The binder covers a mostly helical surface of a HIT domain-containing protein from Gammaproteobacteria. Two helices and their adjoining loops present a hydrophobic patch, bordered by polar and charged side chains.

Target sequence: MSTFQLAPELVRDCIELTDWPLCKLLLLNDSQYPWFILVPRVSGMREIIDLSAEQQQLFWQESAQLSHLIKAVFNPHKLNVAALGNMVPQLHVHHIARFEHDAAWPKPVWGLLPPIPYSDQQIAEIKQALDI

The starting design is an antibody Fv: VH: QVQLVQSGAEVKKPGASVKVSCKASGYTFLSHNMHWVRQAPGQGLEWVGWIILYRGRAFYAQKFRGRVTMTRDTSISTAYMELSRLRSDDTAVYYCARMILLGRGRRGGELPWGRGTLVTVSS VL: QAVLTQPPSVSGAPGQRVTISCTGSSSNPEAFGGVHWYQQLPGTAPKLLIYENNPWSSGVPDRFSGSKSGTSASLAITGLQAEDEADYYCQSYDTSLDAVVFGGGTQLTVL

Folding the sequences together gives this model.
């Protein structure tokens, strides 16, 4: 097993919430959006298709689990689910709760507004509500 | 079209158990939560707990821990609350409801409440 | 359990403005949800009226509004009407208890 390391940009910009069987679950440190990221803990992966067939199935199961939790806790208008890797090529998949009144609606959240960090209390509330 | 239909009123003796059902229709059951709230006659609202329907994992107010169990049957889109070792002060209307826990919600989104189930303990 | 304190009753004449206070025992939590308000008409289930400071849906008249300052929140009703006679509950999430908390409720009487 290769040593997995989270990309420096993700370490800088995210809060590590927990490890699931395949993925590390991150919270993007911008309290304007409930913005979660799954990173498969497999060294050298850039695309979902680089994962083995079994790992792709497990990834999808963990993505579905996260999506259901986000909906149960945050009650969003929509989820945005995307893998964008132009600046950070390590495979990471965004799961973003979107609201018709959120700061970026209806545009994608990337690059629009400076982030507003979470407080420690807000992070604790999120972990508790998601049961993680 | 979105609605929560609860089971009918029940009369129980002290020490018994009651299981109230709440059937959901008009939306994707597993993608949401279910809360239970009770209201004793002439009293205010009291939160009993909630369940993450996808996982079946429930969370209970401290007052009810050890006496309440919340479950669901995904095949019939139904949530349940069972309260054991009933006492006369458990007499109340029990509501199931969707509620917003942490998010800001979708304005105007459907957050239904059931009509309530009256549980009367002892006569 | 955490306490959200509301006056047991308030009253007002038609056309007047009334406010209903909701005071927490803890400092301002940094929750997403904030404080919400439910209306319960006689013989009915509660209905979400105000989400944070604003009407939840277009079915809620604009004369209902919320506000929050420090550990207190308020529901304001302007242009009071007879149909506003109901019980009103504030609600929040208490992270120390991992629980939803309702205020004790306020009975509004329209004179």

All structures and binding effects described here are computed, and none is measured. Numbering is sequential along each chain. Binder residues carry a VH or VL label, and unlabelled residues belong to the target.

In the starting model, VH Leu102 of CDR-H3 sits among Val73, Phe74, Glu125, Ile126 and Ala129. In CDR-H2, VH Arg55 and VH Arg57 form salt bridges with Asp131, while the VL loops lie along the helix bearing Glu125 and Gln128.

The first variant changes VH tyrosine 54 to phenylalanine, VH arginine 55 to lysine, VH leucine 111 to isoleucine and VL glycine 34 to proline. VH Tyr54 rests against Gln65 and His68, and VH Arg55 touches Leu69 besides pairing with Asp131. VH Leu111 grazes Asn75, and VL Gly34 has no regular partner. The set is predicted to be damaging, so the starting design stays. No reliable binding arrangement emerges. Lysine may substitute poorly for arginine, or proline may strain its loop, but the effects cannot be separated.

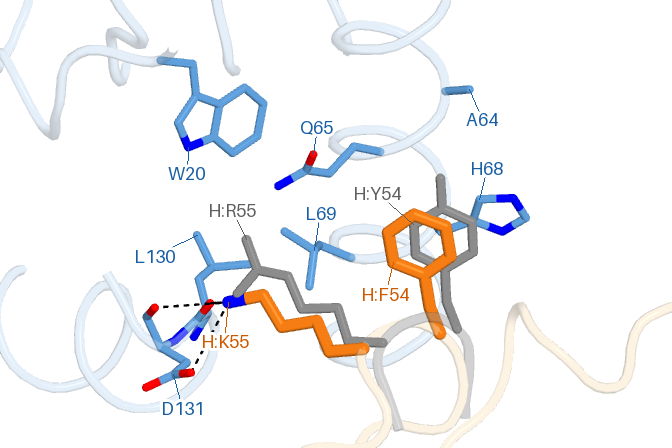
VH arginine 55 to lysine and VH tyrosine 54 to phenylalanine, with old side chains gray, new ones orange and target residues, including Gln65, His68, Leu69 and Asp131, blue. Dashes in these pictures mark polar contacts in a single prediction; some don't hold up in repeat predictions, and the text doesn't count them.

In CDR-L3, the next variant changes VL threonine 95 to valine and VL aspartate 98 to arginine. The old residues lie against Glu125 and Gln128, respectively. The modelled interface improves, and this becomes the best design so far. Both positions keep those contacts and add hydrogen bonds with Gln128, and VL Arg98 forms a salt bridge with Asp131. VL Tyr93 also gains a hydrogen bond to Gln128. Exchanging a negative charge for a positive one plausibly suits this acidic stretch, though either substitution may contribute.

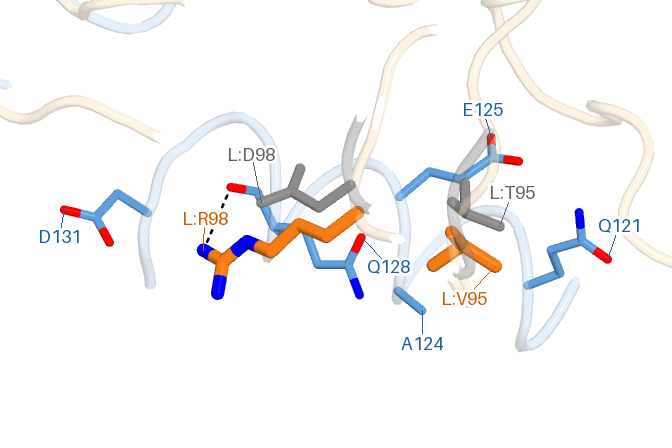
VL threonine 95 to valine and VL aspartate 98 to arginine, with Glu125, Gln128 and Asp131.

Another variant combines VH leucine 102 to tyrosine, VH arginine 104 to glutamine, VH glycine 105 to serine and VL proline 29 to isoleucine. VH Leu102 occupies the hydrophobic patch, and VH Arg104 meets Phe99 and the Gln32 backbone. The other two only brush the target. By the model, this variant is far less likely to bind, and it is dropped. It cannot be placed with confidence. A larger, more polar tyrosine may not fit the patch, although that substitution is not tested alone.

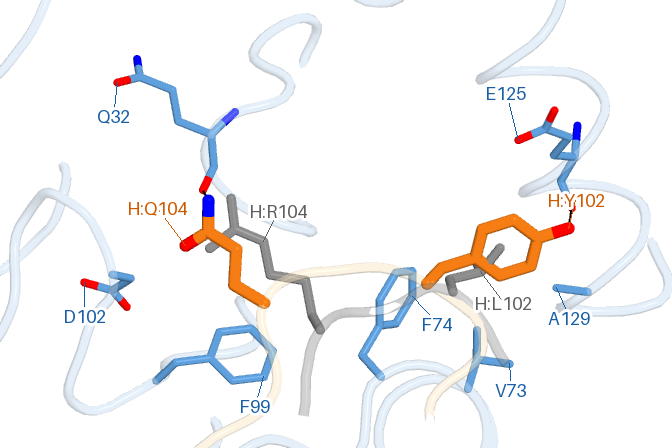
VH leucine 102 to tyrosine and VH arginine 104 to glutamine, with Gln32, Val73, Phe74 and Phe99.

In CDR-H1, VH serine 31 to aspartate alters a residue that hydrogen-bonds to His68 and leans on Lys71. The substitution is predicted to stabilize the complex and is carried forward. Aspartate keeps both contacts, adding a salt bridge with Lys71 and a backbone hydrogen bond with Ala72. The charge pairing probably outweighs the nearby contacts that are lost, including the hydrogen bond from VH Asn33 to Ala72.

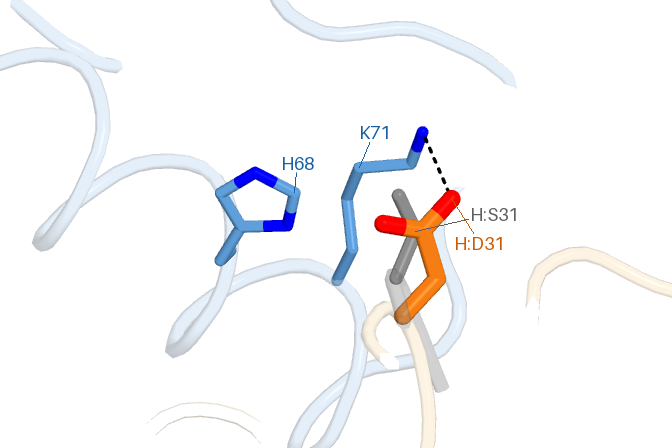
VH serine 31 to aspartate, with His68 and Lys71.

The reversal, VH aspartate 31 to serine, comes paired with VL asparagine 53 to lysine. The aspartate engages His68, Lys71 and Ala72, whereas the asparagine makes no lasting contact. The modelled interface deteriorates, and neither substitution is kept. Serine preserves the hydrogen bonds but loses the salt bridge, and VL Lys53 finds no partner. This supports the inference that a negative charge beside Lys71 helps.

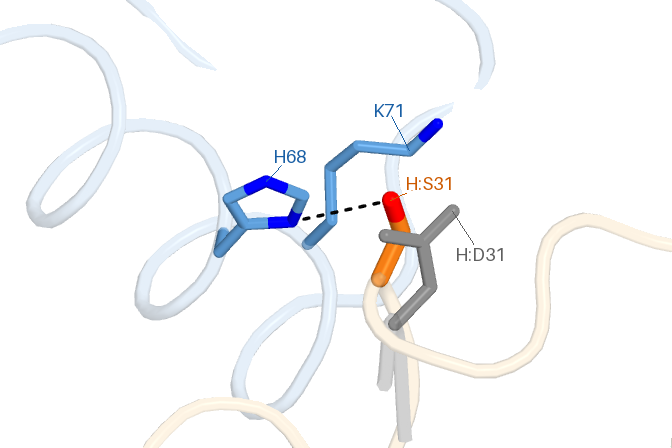
VH aspartate 31 to serine, with His68 and Lys71.

VH aspartate 31 to methionine is then tried with VL arginine 98 to serine. The old residues form salt bridges with Lys71 and Asp131, respectively. The pair is predicted to be very harmful and is set aside. The model settles on no dependable pose, perhaps because neither neutral replacement can supply the charge pairing.

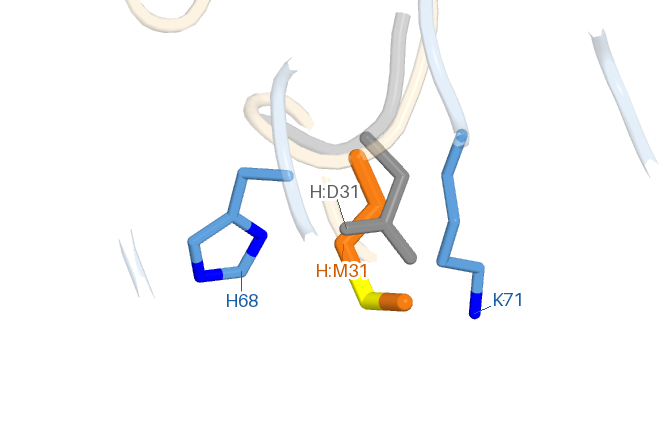
VH aspartate 31 to methionine, with His68 and Lys71.

The next variant changes VH leucine 101 to isoleucine, VH glutamate 110 to aspartate, VH leucine 111 to alanine and VL alanine 99 to glutamate. None of these consistently touches the target in the best design so far. Together they are predicted to be advantageous, and all four are retained. VH Ile101 just reaches Ala129, while the others still lack stable contacts. Nearby, VH Arg106 gains contact with Asn75 and VH Arg104 loses a hydrogen bond to His101. These contacts do not clearly explain the gain, which may reflect loop shape.

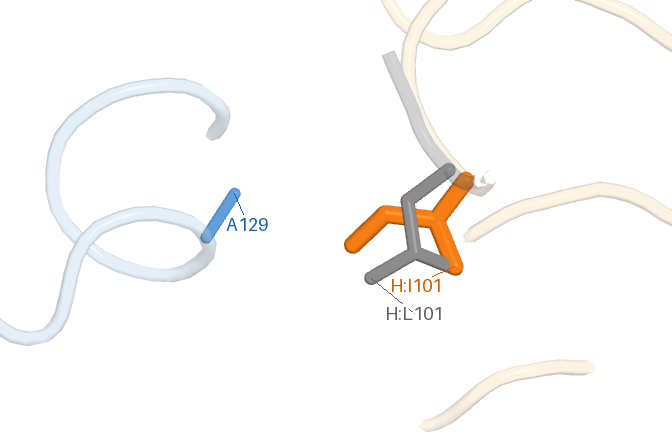
VH leucine 101 to isoleucine, with Ala129.

VH tyrosine 54 to histidine replaces the CDR-H2 ring that spans Gln65 and His68. This is predicted to destabilize the complex greatly, so tyrosine stays. Histidine retains only the His68 contact, the binder shifts, and VH Arg106 loses His77. The smaller, more polar ring probably covers too little of the helix to hold the binder in position.

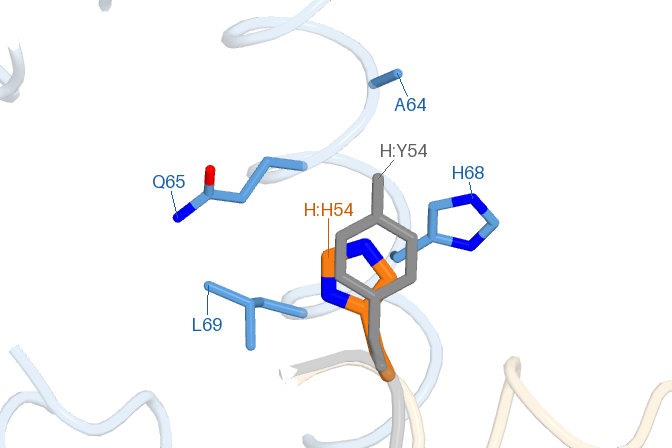
VH tyrosine 54 to histidine, with Ala64, Gln65, His68 and Leu69.

Four substitutions follow together: VH leucine 30 to phenylalanine, VH phenylalanine 59 to leucine, VH glycine 105 to aspartate and VL tyrosine 93 to aspartate. VH Phe59 lies against Asp131, VL Tyr93 touches and hydrogen-bonds to Gln128, and the others make marginal contacts. The modelled interface deteriorates sharply, and the variant is discarded. VH Phe30 settles against His68, but VH Leu59 scarcely reaches Asp131, and VH Asp105 remains peripheral. VL Asp93 gives up Gln128 and sits near Glu125, so charge repulsion may compound the lost aromatic packing.

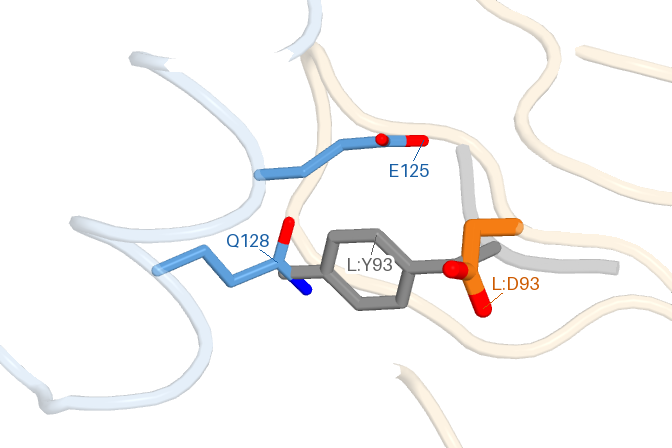
VL tyrosine 93 to aspartate, with Glu125 and Gln128.

VL arginine 98 to threonine is tested alone. In the best design so far, the arginine rests on Gln128 and no longer shows its salt bridge to Asp131. The variant is less likely to bind, by the model, and arginine remains. Threonine also touches Gln128, so local contacts do not explain the difference. Elsewhere, VH Leu102 loses Phe74, and VH Arg106 trades its Phe99 contact for a backbone hydrogen bond with Asn75. Longer-range attraction to the acidic surface may favor arginine.

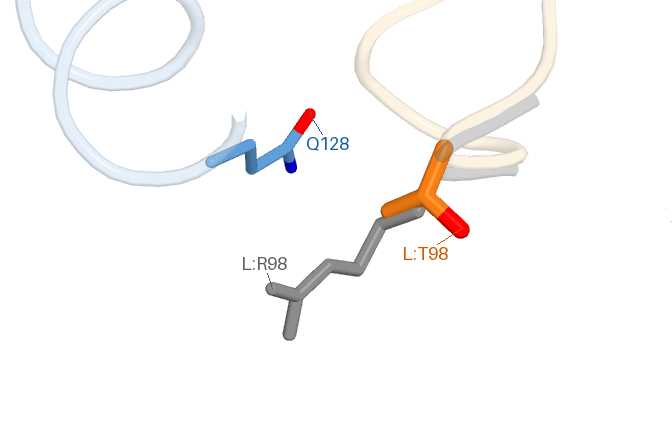
VL arginine 98 to threonine, with Gln128.

Also in CDR-L3, VL tyrosine 93 to threonine accompanies VL valine 95 to serine. Both old residues hydrogen-bond to Gln128, the valine through its backbone, and the valine also covers Gln121, Ala124 and Glu125. The combination is predicted to be highly damaging and is not adopted. Its placement on the target is uncertain. Two smaller polar side chains may leave this helix poorly covered.

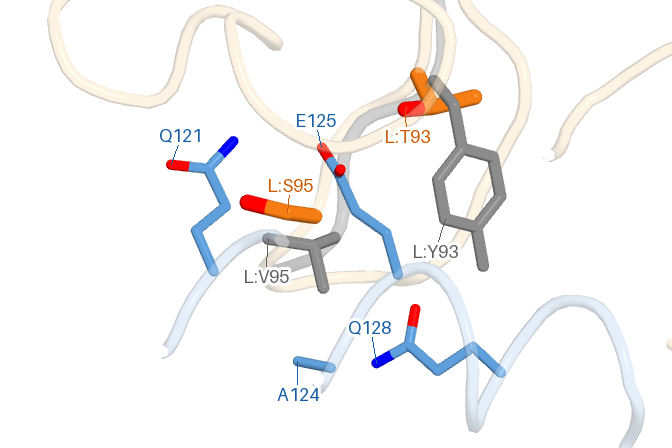
VL valine 95 to serine and VL tyrosine 93 to threonine, overlaid on the earlier design's pose, with Gln121, Ala124, Glu125 and Gln128.

VH tryptophan 50 to methionine changes a CDR-H2 residue that sits against Ala129. The model makes this variant much less likely to bind, and tryptophan is kept. Methionine makes no persistent target contact. Because alanine protrudes so little, reaching it probably takes the broad, rigid indole ring.

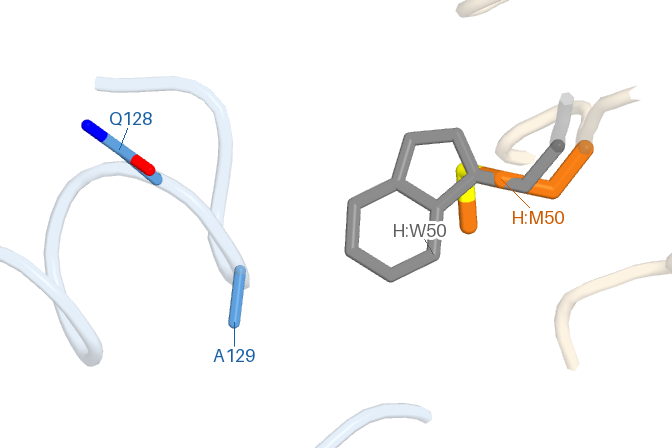
VH tryptophan 50 to methionine, with Gln128 and Ala129.

Next come VH arginine 55 to histidine and VH glycine 108 to serine. The arginine lies on Leu69 and holds Asp131 through a salt bridge and a hydrogen bond to its backbone, while the glycine skims Asn75. The pair is predicted to destabilize the complex strongly and is rejected. VH His55 loses Asp131 and hardly meets Leu69, VH Ser108 has no stable contact, and VH Arg106 loses Asn75 and Phe99. Histidine probably lacks the necessary reach and charge, though serine may also disturb CDR-H3.

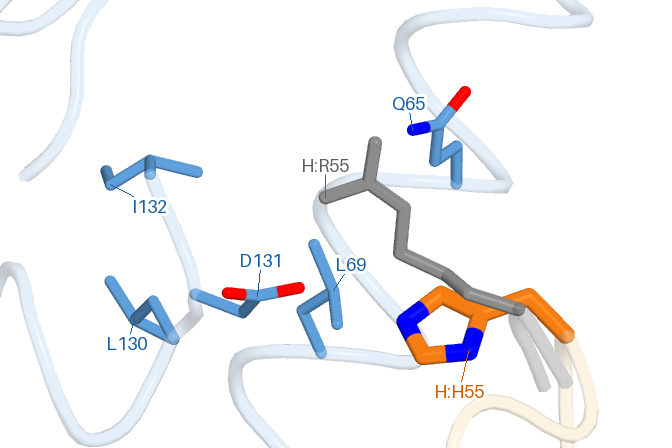
VH arginine 55 to histidine, with Gln65, Leu69 and Asp131.

Another pairing is VH aspartate 31 to alanine with VL valine 95 to leucine. The aspartate engages His68, Lys71 and Ala72, and the valine fits against Gln121, Ala124 and Glu125. This is predicted to be very harmful, leaving the best design so far unchanged. No trustworthy pose is found. Alanine cannot pair with Lys71, and leucine may be too bulky for its site, but their shares of the loss are unknown.

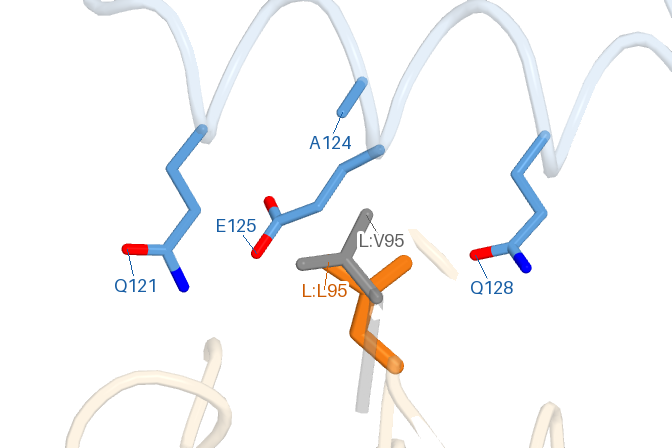
VL valine 95 to leucine, with Gln121, Ala124, Glu125 and Gln128.

One variant spans all three VH loops: VH histidine 32 to glycine, VH tryptophan 50 to glutamine, VH tyrosine 54 to arginine and VH arginine 106 to glycine. The histidine grazes Ala72, the tryptophan meets Ala129, and the tyrosine covers Gln65 and His68. VH Arg106 lies along Asn75, His77 and Phe99, with a backbone hydrogen bond to Phe74. The set is predicted to be severely damaging and is dropped. The model offers no convincing arrangement, plausibly because several large packing surfaces disappear at once.

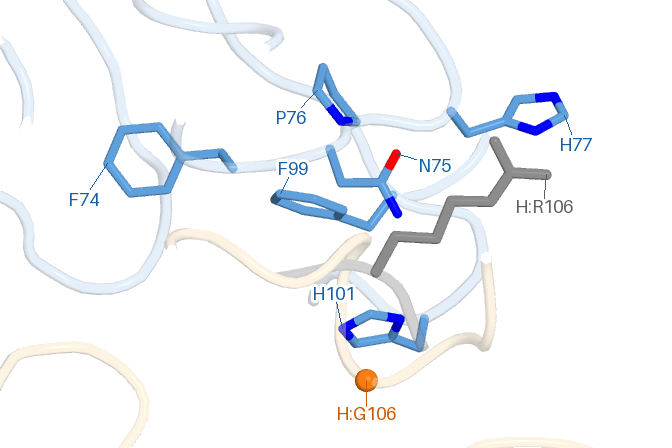
VH arginine 106 to glycine, overlaid on the earlier design's pose, with Phe74, Asn75, His77 and Phe99.

A further variant changes VH aspartate 31 to serine, VH isoleucine 52 to leucine, VH tyrosine 54 to phenylalanine and VL valine 95 to threonine. The aspartate pairs with Lys71, the isoleucine touches Asp131, the tyrosine spans Gln65 and His68, and the valine covers Gln121, Ala124 and Glu125. The modelled interface deteriorates greatly, and none is kept. VH Ser31 lacks the salt bridge, VH Leu52 contacts Leu69 instead of Asp131, and VH Phe54 preserves the ring contacts. VL Thr95 hydrogen-bonds to Gln121 but loses Ala124. Several modest losses may be adding up.

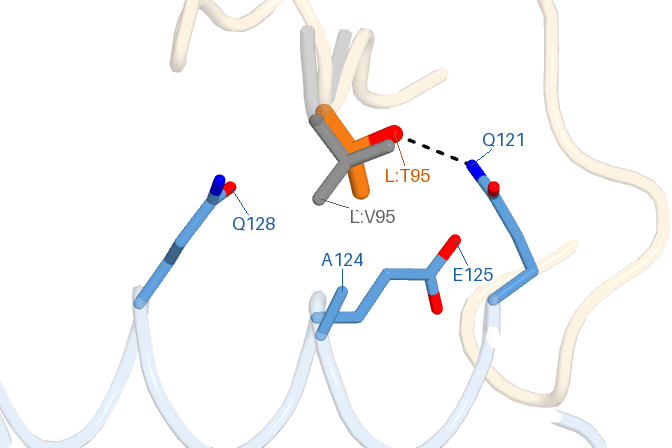
VL valine 95 to threonine, with Gln121, Ala124, Glu125 and Gln128.

The best design overall is the seventh variant, which by the model is far more likely to bind than the start. In VH it carries serine 31 to aspartate, leucine 101 to isoleucine, glutamate 110 to aspartate and leucine 111 to alanine. In VL it carries threonine 95 to valine, aspartate 98 to arginine and alanine 99 to glutamate. Its interface is predicted with confidence.

Final sequence: VH: QVQLVQSGAEVKKPGASVKVSCKASGYTFLDHNMHWVRQAPGQGLEWVGWIILYRGRAFYAQKFRGRVTMTRDTSISTAYMELSRLRSDDTAVYYCARMIILGRGRRGGDAPWGRGTLVTVSS VL: QAVLTQPPSVSGAPGQRVTISCTGSSSNPEAFGGVHWYQQLPGTAPKLLIYENNPWSSGVPDRFSGSKSGTSASLAITGLQAEDEADYYCQSYDVSLREVVFGGGTQLTVL

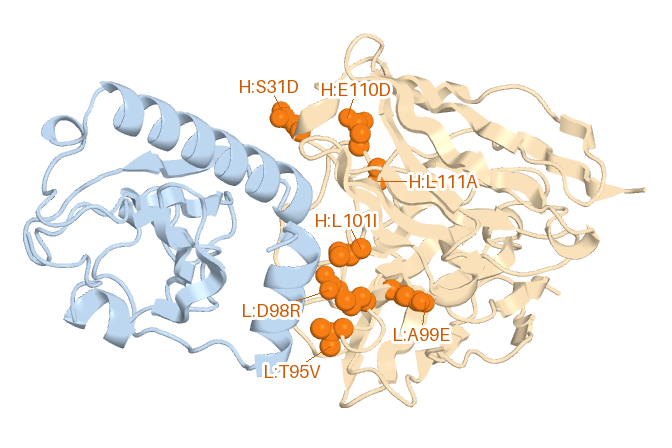
The whole final complex, with the target pale blue, the binder pale orange and side chains that differ from the start as orange spheres.

The predictions favor a binder that covers the hydrophobic patch and complements the charges around it. Single substitutions give the clearest support to an acidic VH Asp31 beside Lys71, large aromatic rings at VH Trp50 against Ala129 and VH Tyr54 across Gln65 and His68, and a long, basic VL Arg98 by Gln128.

Modelled contacts and combined substitutions suggest the rest. An aliphatic VH Leu102 fills the patch, VH Arg55 and VH Arg57 supply positive charge to Asp131, and VH Ile52 and VH Phe59 pack beside them. The long VH Arg106 follows the loops at Asn75, His77 and Phe99, while an aromatic VL Tyr93 and a compact, nonpolar VL Val95 cover the helix from Gln121 to Gln128. The predictions argue against shrinking the contacting aromatics, removing the salt bridges or placing an acid close to Glu125, and even conservative substitutions can be costly when several arrive together at the interface.